Side-chain choices for a minibinder against a MarR family regulator

A surface that mixes charged and greasy side chains asks two things of a binder: it must cover the nonpolar patches, and it must leave the nearby charges with either a partner or access to water. The site considered here, on a MarR family transcriptional regulator from a Chloroflexota bacterium, posed that problem, with arginines, lysines and a few acidic residues lying among leucines and aromatic rings, mostly on helices.

Target sequence: MLNKGLPPDMLAGIEAWAAVRIAGRLTHLNMERWAEQHGLSEGRMSVLFRLRKAPDQRLAMNELALGLSTTPRNITGLVDNLERDGLVCRVPDPEDRRSVQAQLTPAGIEKIDALWRASVEAQTVVTKRFTKDELKQLRHLCLKLVQLMKEEMSR

Starting 68-residue minibinder: MSEEEKEIEKILEKLRKEAEESLEWVKKEGTEDQYEFFKEFYETAKKTKSIQLYDDFQIEHFLLFGPR

Here is the predicted structure of the unmutated complex.
Amino acid sequence: MLNKGLPPDMLAGIEAWAAVRIAGRLTHLNMERWAEQHGLSEGRMSVLFRLRKAPDQRLAMNELALGLSTTPRNITGLVDNLERDGLVCRVPDPEDRRSVQAQLTPAGIEKIDALWRASVEAQTVVTKRFTKDELKQLRHLCLKLVQLMKEEMSR
Amino acid sequence: MSEEEKEIEKILEKLRKEAEESLEWVKKEGTEDQYEFFKEFYETAKKTKSIQLYDDFQIEHFLLFGPR
């Protein structure tokens, strides 16, 4: 008999946490590989996706860093690369001359919209092997976990 | 409240408004199930005051619905 000193609900929590940890690593690795197949990195792809949804397709560099949970130095490197490839340009912030915004170019918009079209199949390859009920449960439980973890981290 | 905290609150309010507009779009153009998903997501970002979750909201909105 496995570990009689722990309650079953505690063991179930430990096992579920392990499953989440493993699944999270693999989904991230899959996103990295998919981005590389399209000539990007996961980080650069995330910048493009975020800018596409921003008003006027631009955001301040510090907003990008905060939203993507990374450092200003890392955002600078990602934007340098994207600018070199003609997908993003830097624009001055007219209200704060110490602030620089990153903005999608027309080529950047075309690139990210094409990526979106390709992403539909990539997003469904594994999940289509689940039932609709399983996907709804997974979605809800993952959002519940996100909420509880964020609450715990703010204590 | 520090100047940094004031700047963070400005960003949060801007992101909240953007997310609210996107959520209203889902209410009109998406399915009821999609609205329930994005509403739960929005409420989580708002409750936790998470810039990252607001950004995730917009990225996932684009990944699901694409350009308009």

All structures and outcomes here were computed, and none was measured in an experiment. In the starting model, the binder met the target with three helices and a terminal loop. Each mutant was made from the best design so far, called the parent, and compared with it. Every substitution was in the binder.

1. S22F and L63A were made together. S22, in helix 1, only grazed target K53, while L63, in helix 3, lay against target F49 and Q123. The pair was predicted to disfavor binding, and the parent was kept. F22 reached K53, but binder Q58 lost its hydrogen bond to that lysine. A63 retained the backbone hydrogen bonds to target W116 and Q123 without the leucine's packing. Either substitution could have been responsible.

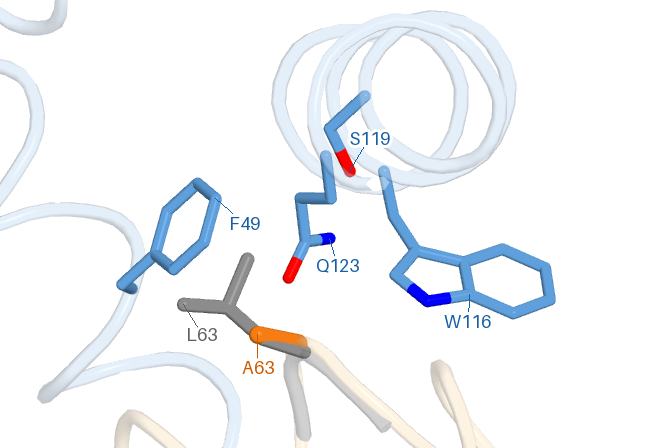
L63A near target F49, W116, S119 and Q123, with the old side chain in gray, the new one in orange and target residues in blue. These views use one predicted model apiece and draw its polar contacts as dashes; the text counts only contacts that most of the models share.

2. K14R exchanged a helix 1 lysine that formed a salt bridge with target E63. The prediction was essentially no change in affinity, so the parent stayed. Arginine made the same bridge, suggesting that either positive side chain could serve. Elsewhere, binder E18 and Q58 lost contacts with target R50 at no evident net cost.

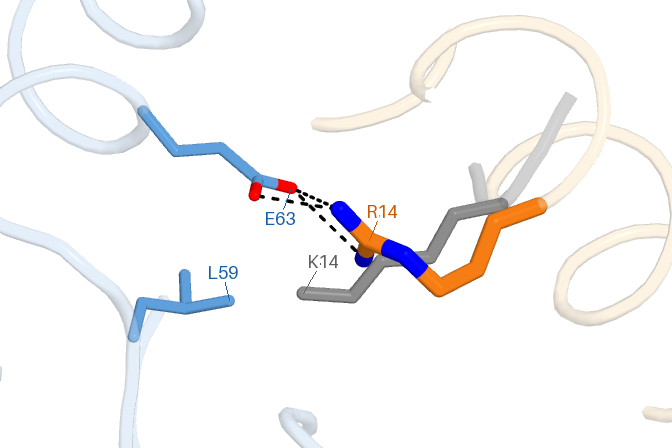
K14R beside target L59 and E63.

3. D33W and T44N altered helix 2, where D33 formed salt bridges with target K136 and R139, and T44 touched target Q147. The mutant was expected to roughly equal the parent in binding and was set aside. W33 lay along target K132, K136 and R139, and N44 hydrogen-bonded to the backbone of target L143. These contacts may have offset the lost charge pairs.

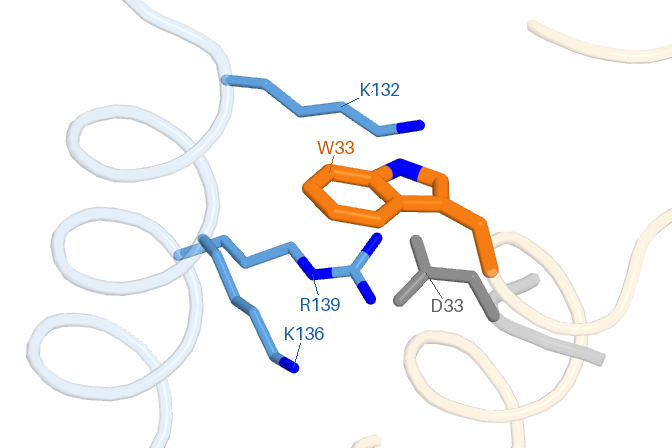
D33W with target K132, K136 and R139.

4. I51V shortened a helix 3 side chain that rested on target L66. Its computed influence on binding was neutral, and it was not adopted. Valine still reached L66, so the extra carbon of isoleucine appeared to contribute little.

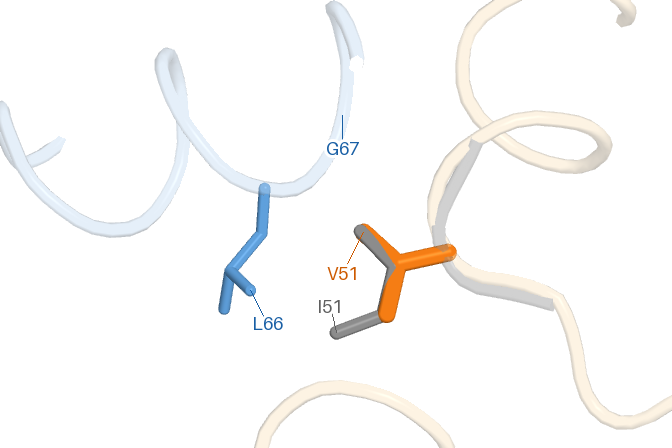
I51V next to target L66 and G67.

5. E18Y was combined with L63M. E18, in helix 1, paired with target R50 and touched target P55, while L63 contacted target F49 and Q123. The result was a predicted loss in affinity, leaving the parent in place. Y18 traded the salt bridge for packing against target K53 and a hydrogen bond to its backbone. M63 kept the packing but lost the backbone hydrogen bond to Q123. Removing a charge partner or introducing a more flexible side chain might each have carried a cost.

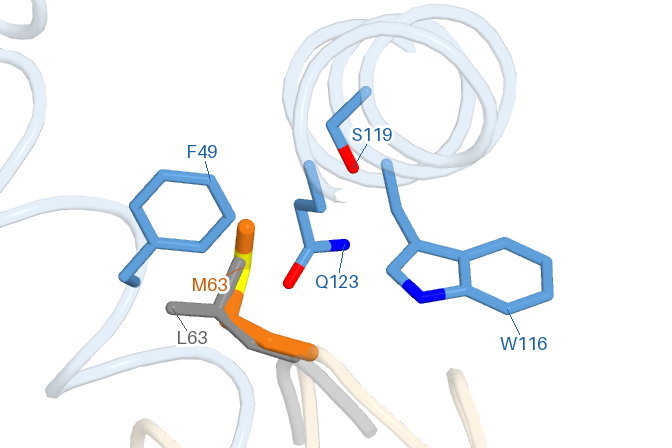
L63M among target F49, W116, S119 and Q123.

6. K14L and E18Y replaced the helix 1 residues that formed salt bridges with target E63 and R50, respectively. This mutant was expected to fall short of the parent in binding and was dropped. L14 found no lasting partner, and Y18 again settled against target K53 and P55. The tyrosine's contacts probably did not repay the lost charge pairing, although neither substitution was tested alone.

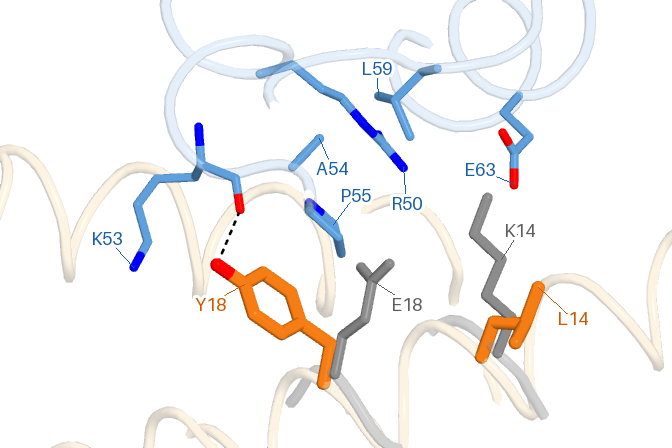
E18Y and K14L with target R50, K53, P55 and E63.

7. Q58F replaced a helix 3 glutamine that lay against target R50 and K53 and hydrogen-bonded to the latter. The substitution was modelled as neutral for binding, and the parent was retained. The ring touched both residues without the hydrogen bond, and some polar contacts elsewhere lapsed, including the bridge from binder E18 to R50. Arginine and lysine have long hydrocarbon stems, and packing against them may have compensated.

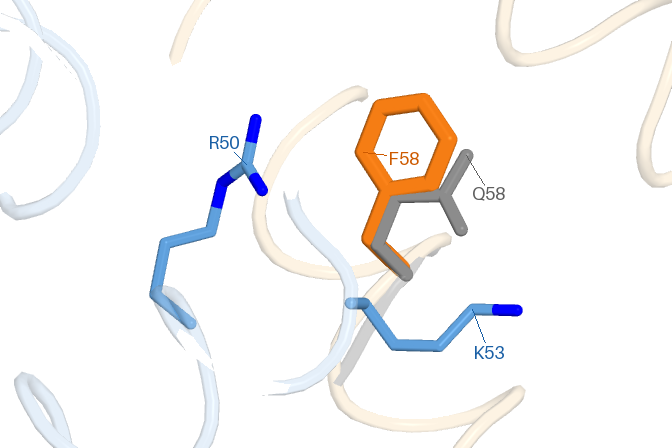
Q58F beside target R50 and K53.

8. E40K reversed the charge of a helix 2 residue that hydrogen-bonded to target H140 and touched target L143. Predicted affinity stayed about the same, and so the parent stood. K40 only brushed those residues, binder D33 lost its salt bridges, and binder T48 gained contact with target E151. The contacts did not readily explain why this was tolerated.

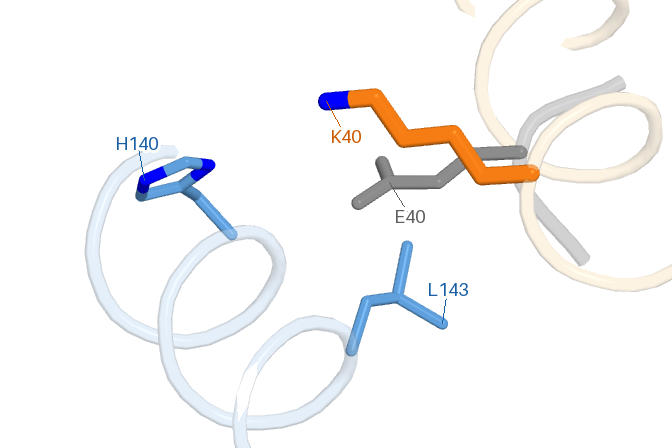
E40K near target H140 and L143.

9. Q58Y put another ring in place of the glutamine that contacted target R50 and K53. The mutant was expected to bind less well than the parent and was discarded. Like phenylalanine, tyrosine touched both residues without hydrogen-bonding to K53, so that missing bond alone could not account for the outcome. This time binder D33 also lost its bridge to target R139. The added hydroxyl may have been poorly accommodated, but the contacts did not show how.

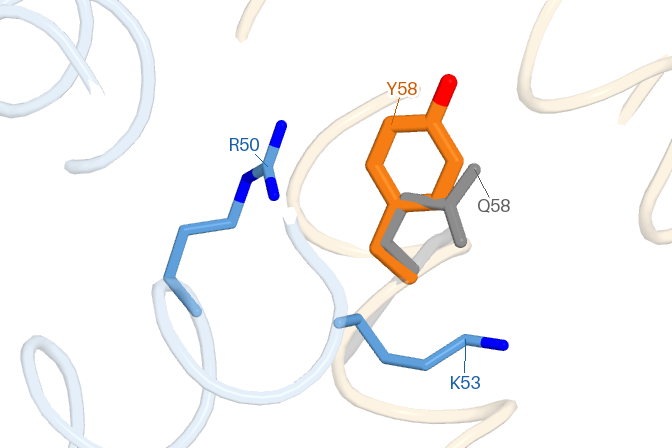
Q58Y beside target R50 and K53.

10. I11H was paired with Q52N. I11, in helix 1, touched target E63, and Q52, in helix 3, hydrogen-bonded to target S69 and K150. Together they disfavored binding in the prediction and were not kept. H11 added a hydrogen bond to E63, while N52 preserved the glutamine's bonds and touched target G67. The bridge from binder E18 to target R50 disappeared, but it had also done so in neutral mutants, leaving the cause unclear.

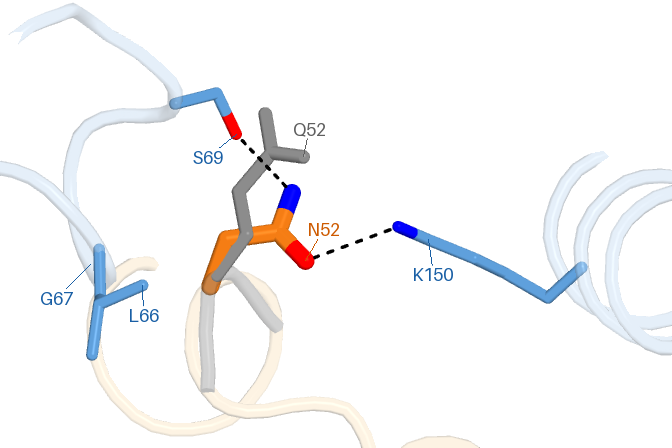
Q52N with target L66, G67, S69 and K150.

11. D33A and L64F changed the aspartate that paired with target K136 and R139 and a helix 3 leucine that skimmed target W116. Computed affinity fell, and the parent remained. A33 hardly reached R139, and F64 engaged W116 no more than leucine had. Unlike tryptophan at position 33, alanine offered little in exchange for the salt bridges. However, E40K had shed those bridges without a net penalty, so L64F may have contributed.

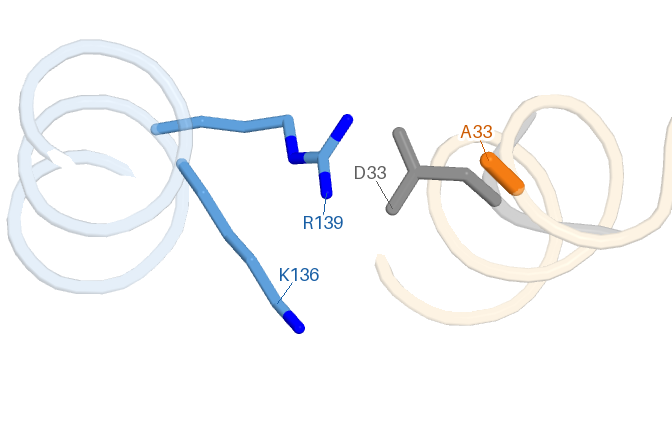
D33A near target K136 and R139.

12. F37E and P67A came together. F37, in helix 2, covered target R139 and L143, while P67, in the terminal loop, sat against target D113 and W116. The mutant was expected to trail the parent in binding and was rejected. E37 touched R139 but formed no salt bridge and left L143, and A67 shifted to target R52. Lost nonpolar packing at either site was a plausible cause, and several polar contacts elsewhere also vanished.

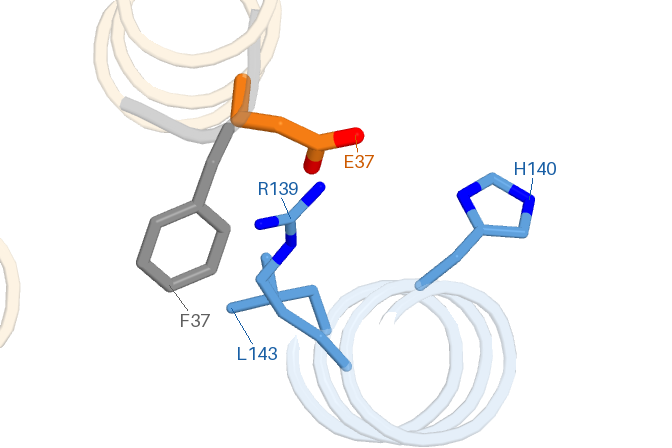
F37E with target R139, H140 and L143.

13. I51A cut the isoleucine resting on target L66 down to a methyl side chain. The predicted effect on binding was neutral, and the parent was unchanged. Alanine still touched L66, which binder I11 now contacted as well. Taken with I51V, this suggested that position 51 did not need much bulk.

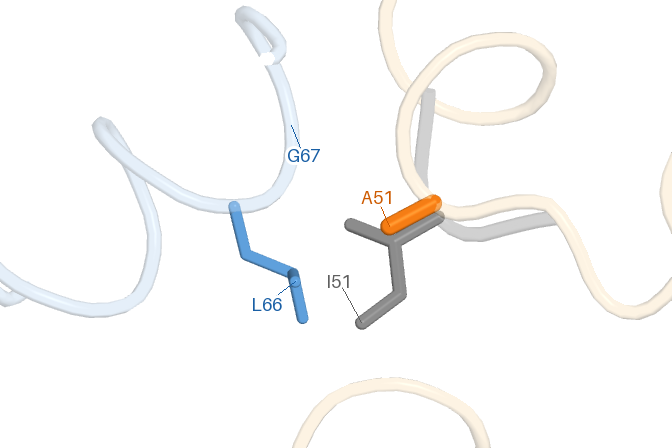
I51A next to target L66 and G67.

14. T44I replaced the helix 2 threonine that touched target Q147. It brought a predicted gain in affinity, and this mutant became the parent. I44 kept the Q147 contact and extended onto target L143. Isoleucine is branched like threonine but larger and wholly nonpolar, so it probably covered the leucine better. Binder L63 lost its contacts with target Q123 even as the design improved, suggesting that they were dispensable.

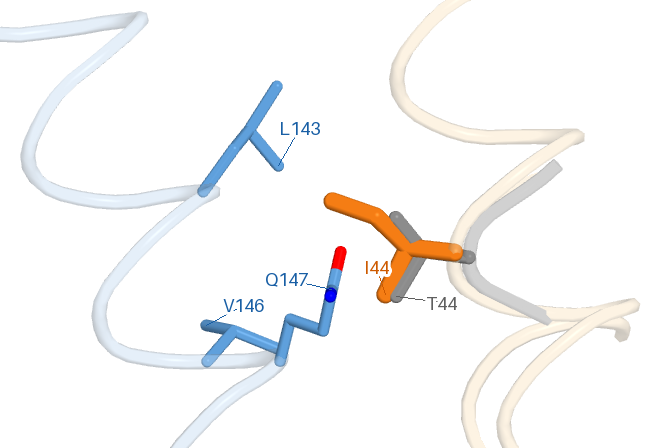
T44I among target L143, V146 and Q147.

15. E60A and R68Q were made on the parent carrying I44. Neither E60, in helix 3, nor the terminal R68 had a persistent contact with the target. The mutant was expected to match the parent in binding and was not carried forward. The new residues also stayed free of the target, which likely explained the result, although binder F41 gained contact with target L143.

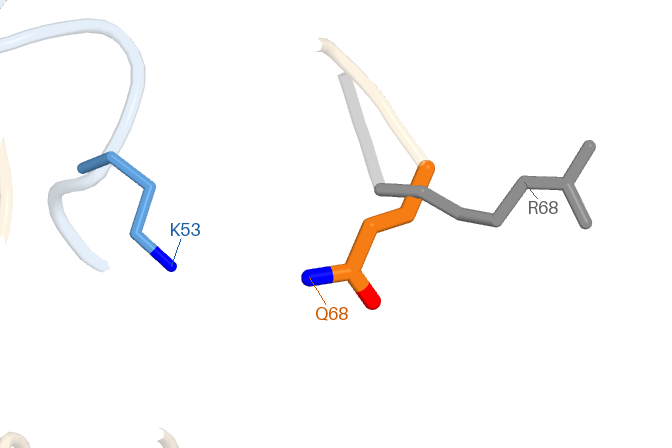
R68Q shown with target K53.

16. K17R was combined with D55S. K17, in helix 1, had no stable target partner, whereas D55, in helix 3, lay against target R50 and G67 and formed a salt bridge with the arginine. The pair was predicted to favor binding, and both joined I44 in the new parent. S55 hydrogen-bonded to R50 and to the backbone of G67. A hydroxyl can both donate and accept hydrogen bonds, which may have suited this spot better than a carboxylate. R17 remained unengaged, making D55S the likelier cause, but no mutant separated them.

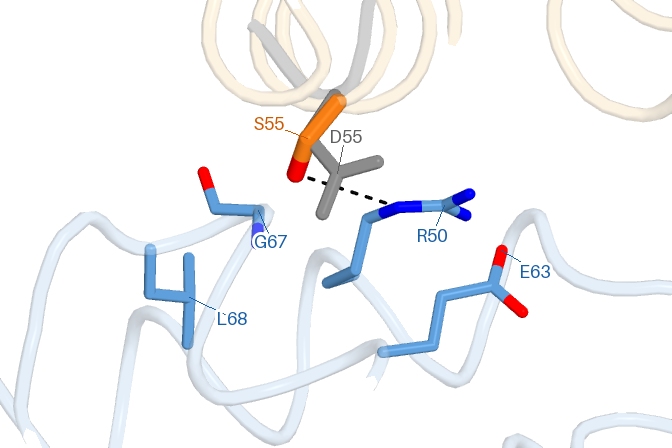
D55S with target R50, E63, G67 and L68.

17. Q58L replaced the glutamine that, in this parent too, touched target R50 and hydrogen-bonded to target K53. No appreciable change in affinity was predicted, and glutamine was kept. Leucine contacted only K53, while binder E18 gained a salt bridge to R50 that this parent lacked. That exchange may have balanced out, and the hydrogen bond at position 58 again seemed optional.

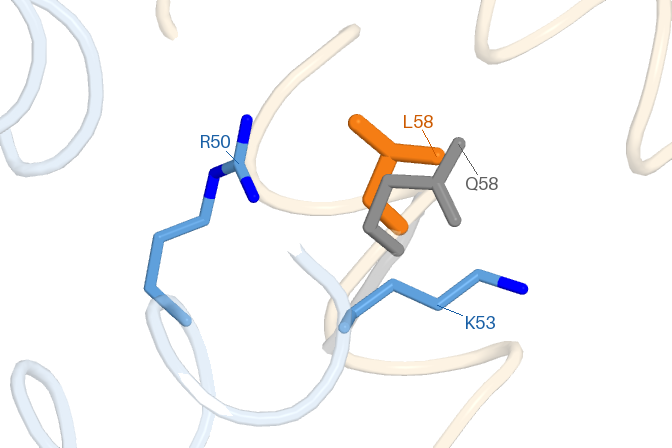
Q58L beside target R50 and K53.

18. E3K and K14R both lay in helix 1, where E3 made no sustained target contact and K14 paired with target E63. The mutant was expected to bind about as well as the parent, which was retained. K3 stayed out of the interface and R14 preserved the salt bridge, consistent with the earlier result for K14R alone.

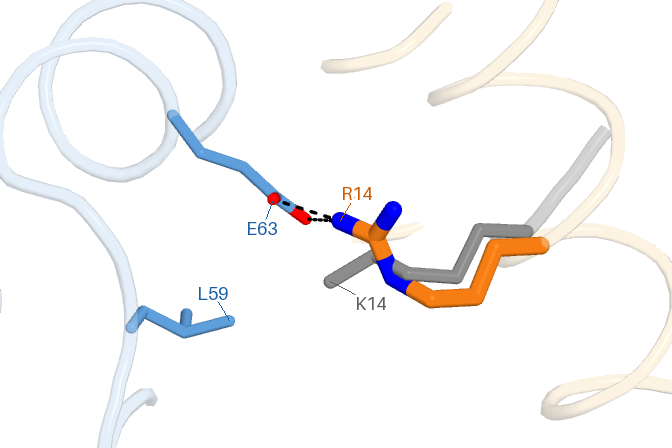
K14R near target L59 and E63.

The best design overall was mutant 16, carrying T44I, K17R and D55S. It was predicted to bind far better than the starting design, and its interface was modelled with confidence.

Final sequence: MSEEEKEIEKILEKLRREAEESLEWVKKEGTEDQYEFFKEFYEIAKKTKSIQLYSDFQIEHFLLFGPR

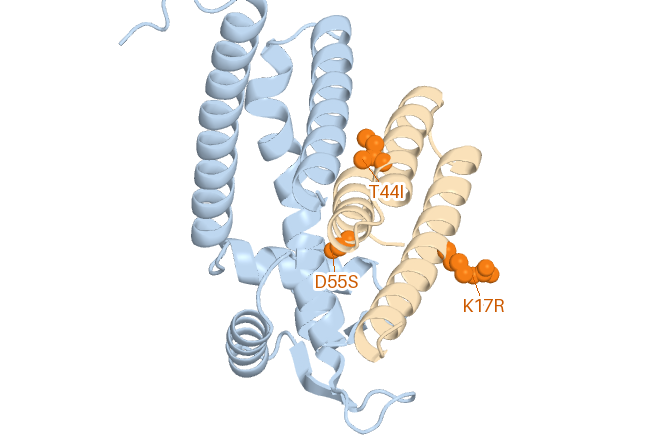
The whole final complex, with the target in pale blue, the binder in pale orange and the side chains from T44I, K17R and D55S as orange spheres.

Taken together, the predictions favored nonpolar cover for target L143, supplied from helix 2 by F37 and I44. Isoleucine at position 44 was the only substitution shown to help by itself. Around that patch, binder D33, E36 and K47 paired with target R139, K136 and E151, respectively, and binder E40 hydrogen-bonded to target H140.

On helix 3, the favored design placed a small hydroxyl side chain at position 55, against target R50 and G67, though this was tested only alongside K17R. Binder I59, F62 and L63 gathered around target F49, binder F62 and P67 met target W116, and binder L53 covered target V146 and K150. Binder Q52 supplied hydrogen bonds to target S69 and K150. Since binder L53, I59 and F62 were never varied, the case for hydrophobic side chains there rested on the modelled structure alone.

The predictions allowed lysine or arginine at position 14 opposite target E63, smaller nonpolar residues at 51, and glutamine, phenylalanine or leucine at 58. They argued against tyrosine at 58. With less certainty about the individual substitutions, they also argued against the pairs that put tyrosine at 18, replaced the leucine at 63, or removed the ring side chains at 37 and 67, as well as I11H with Q52N and D33A with L64F.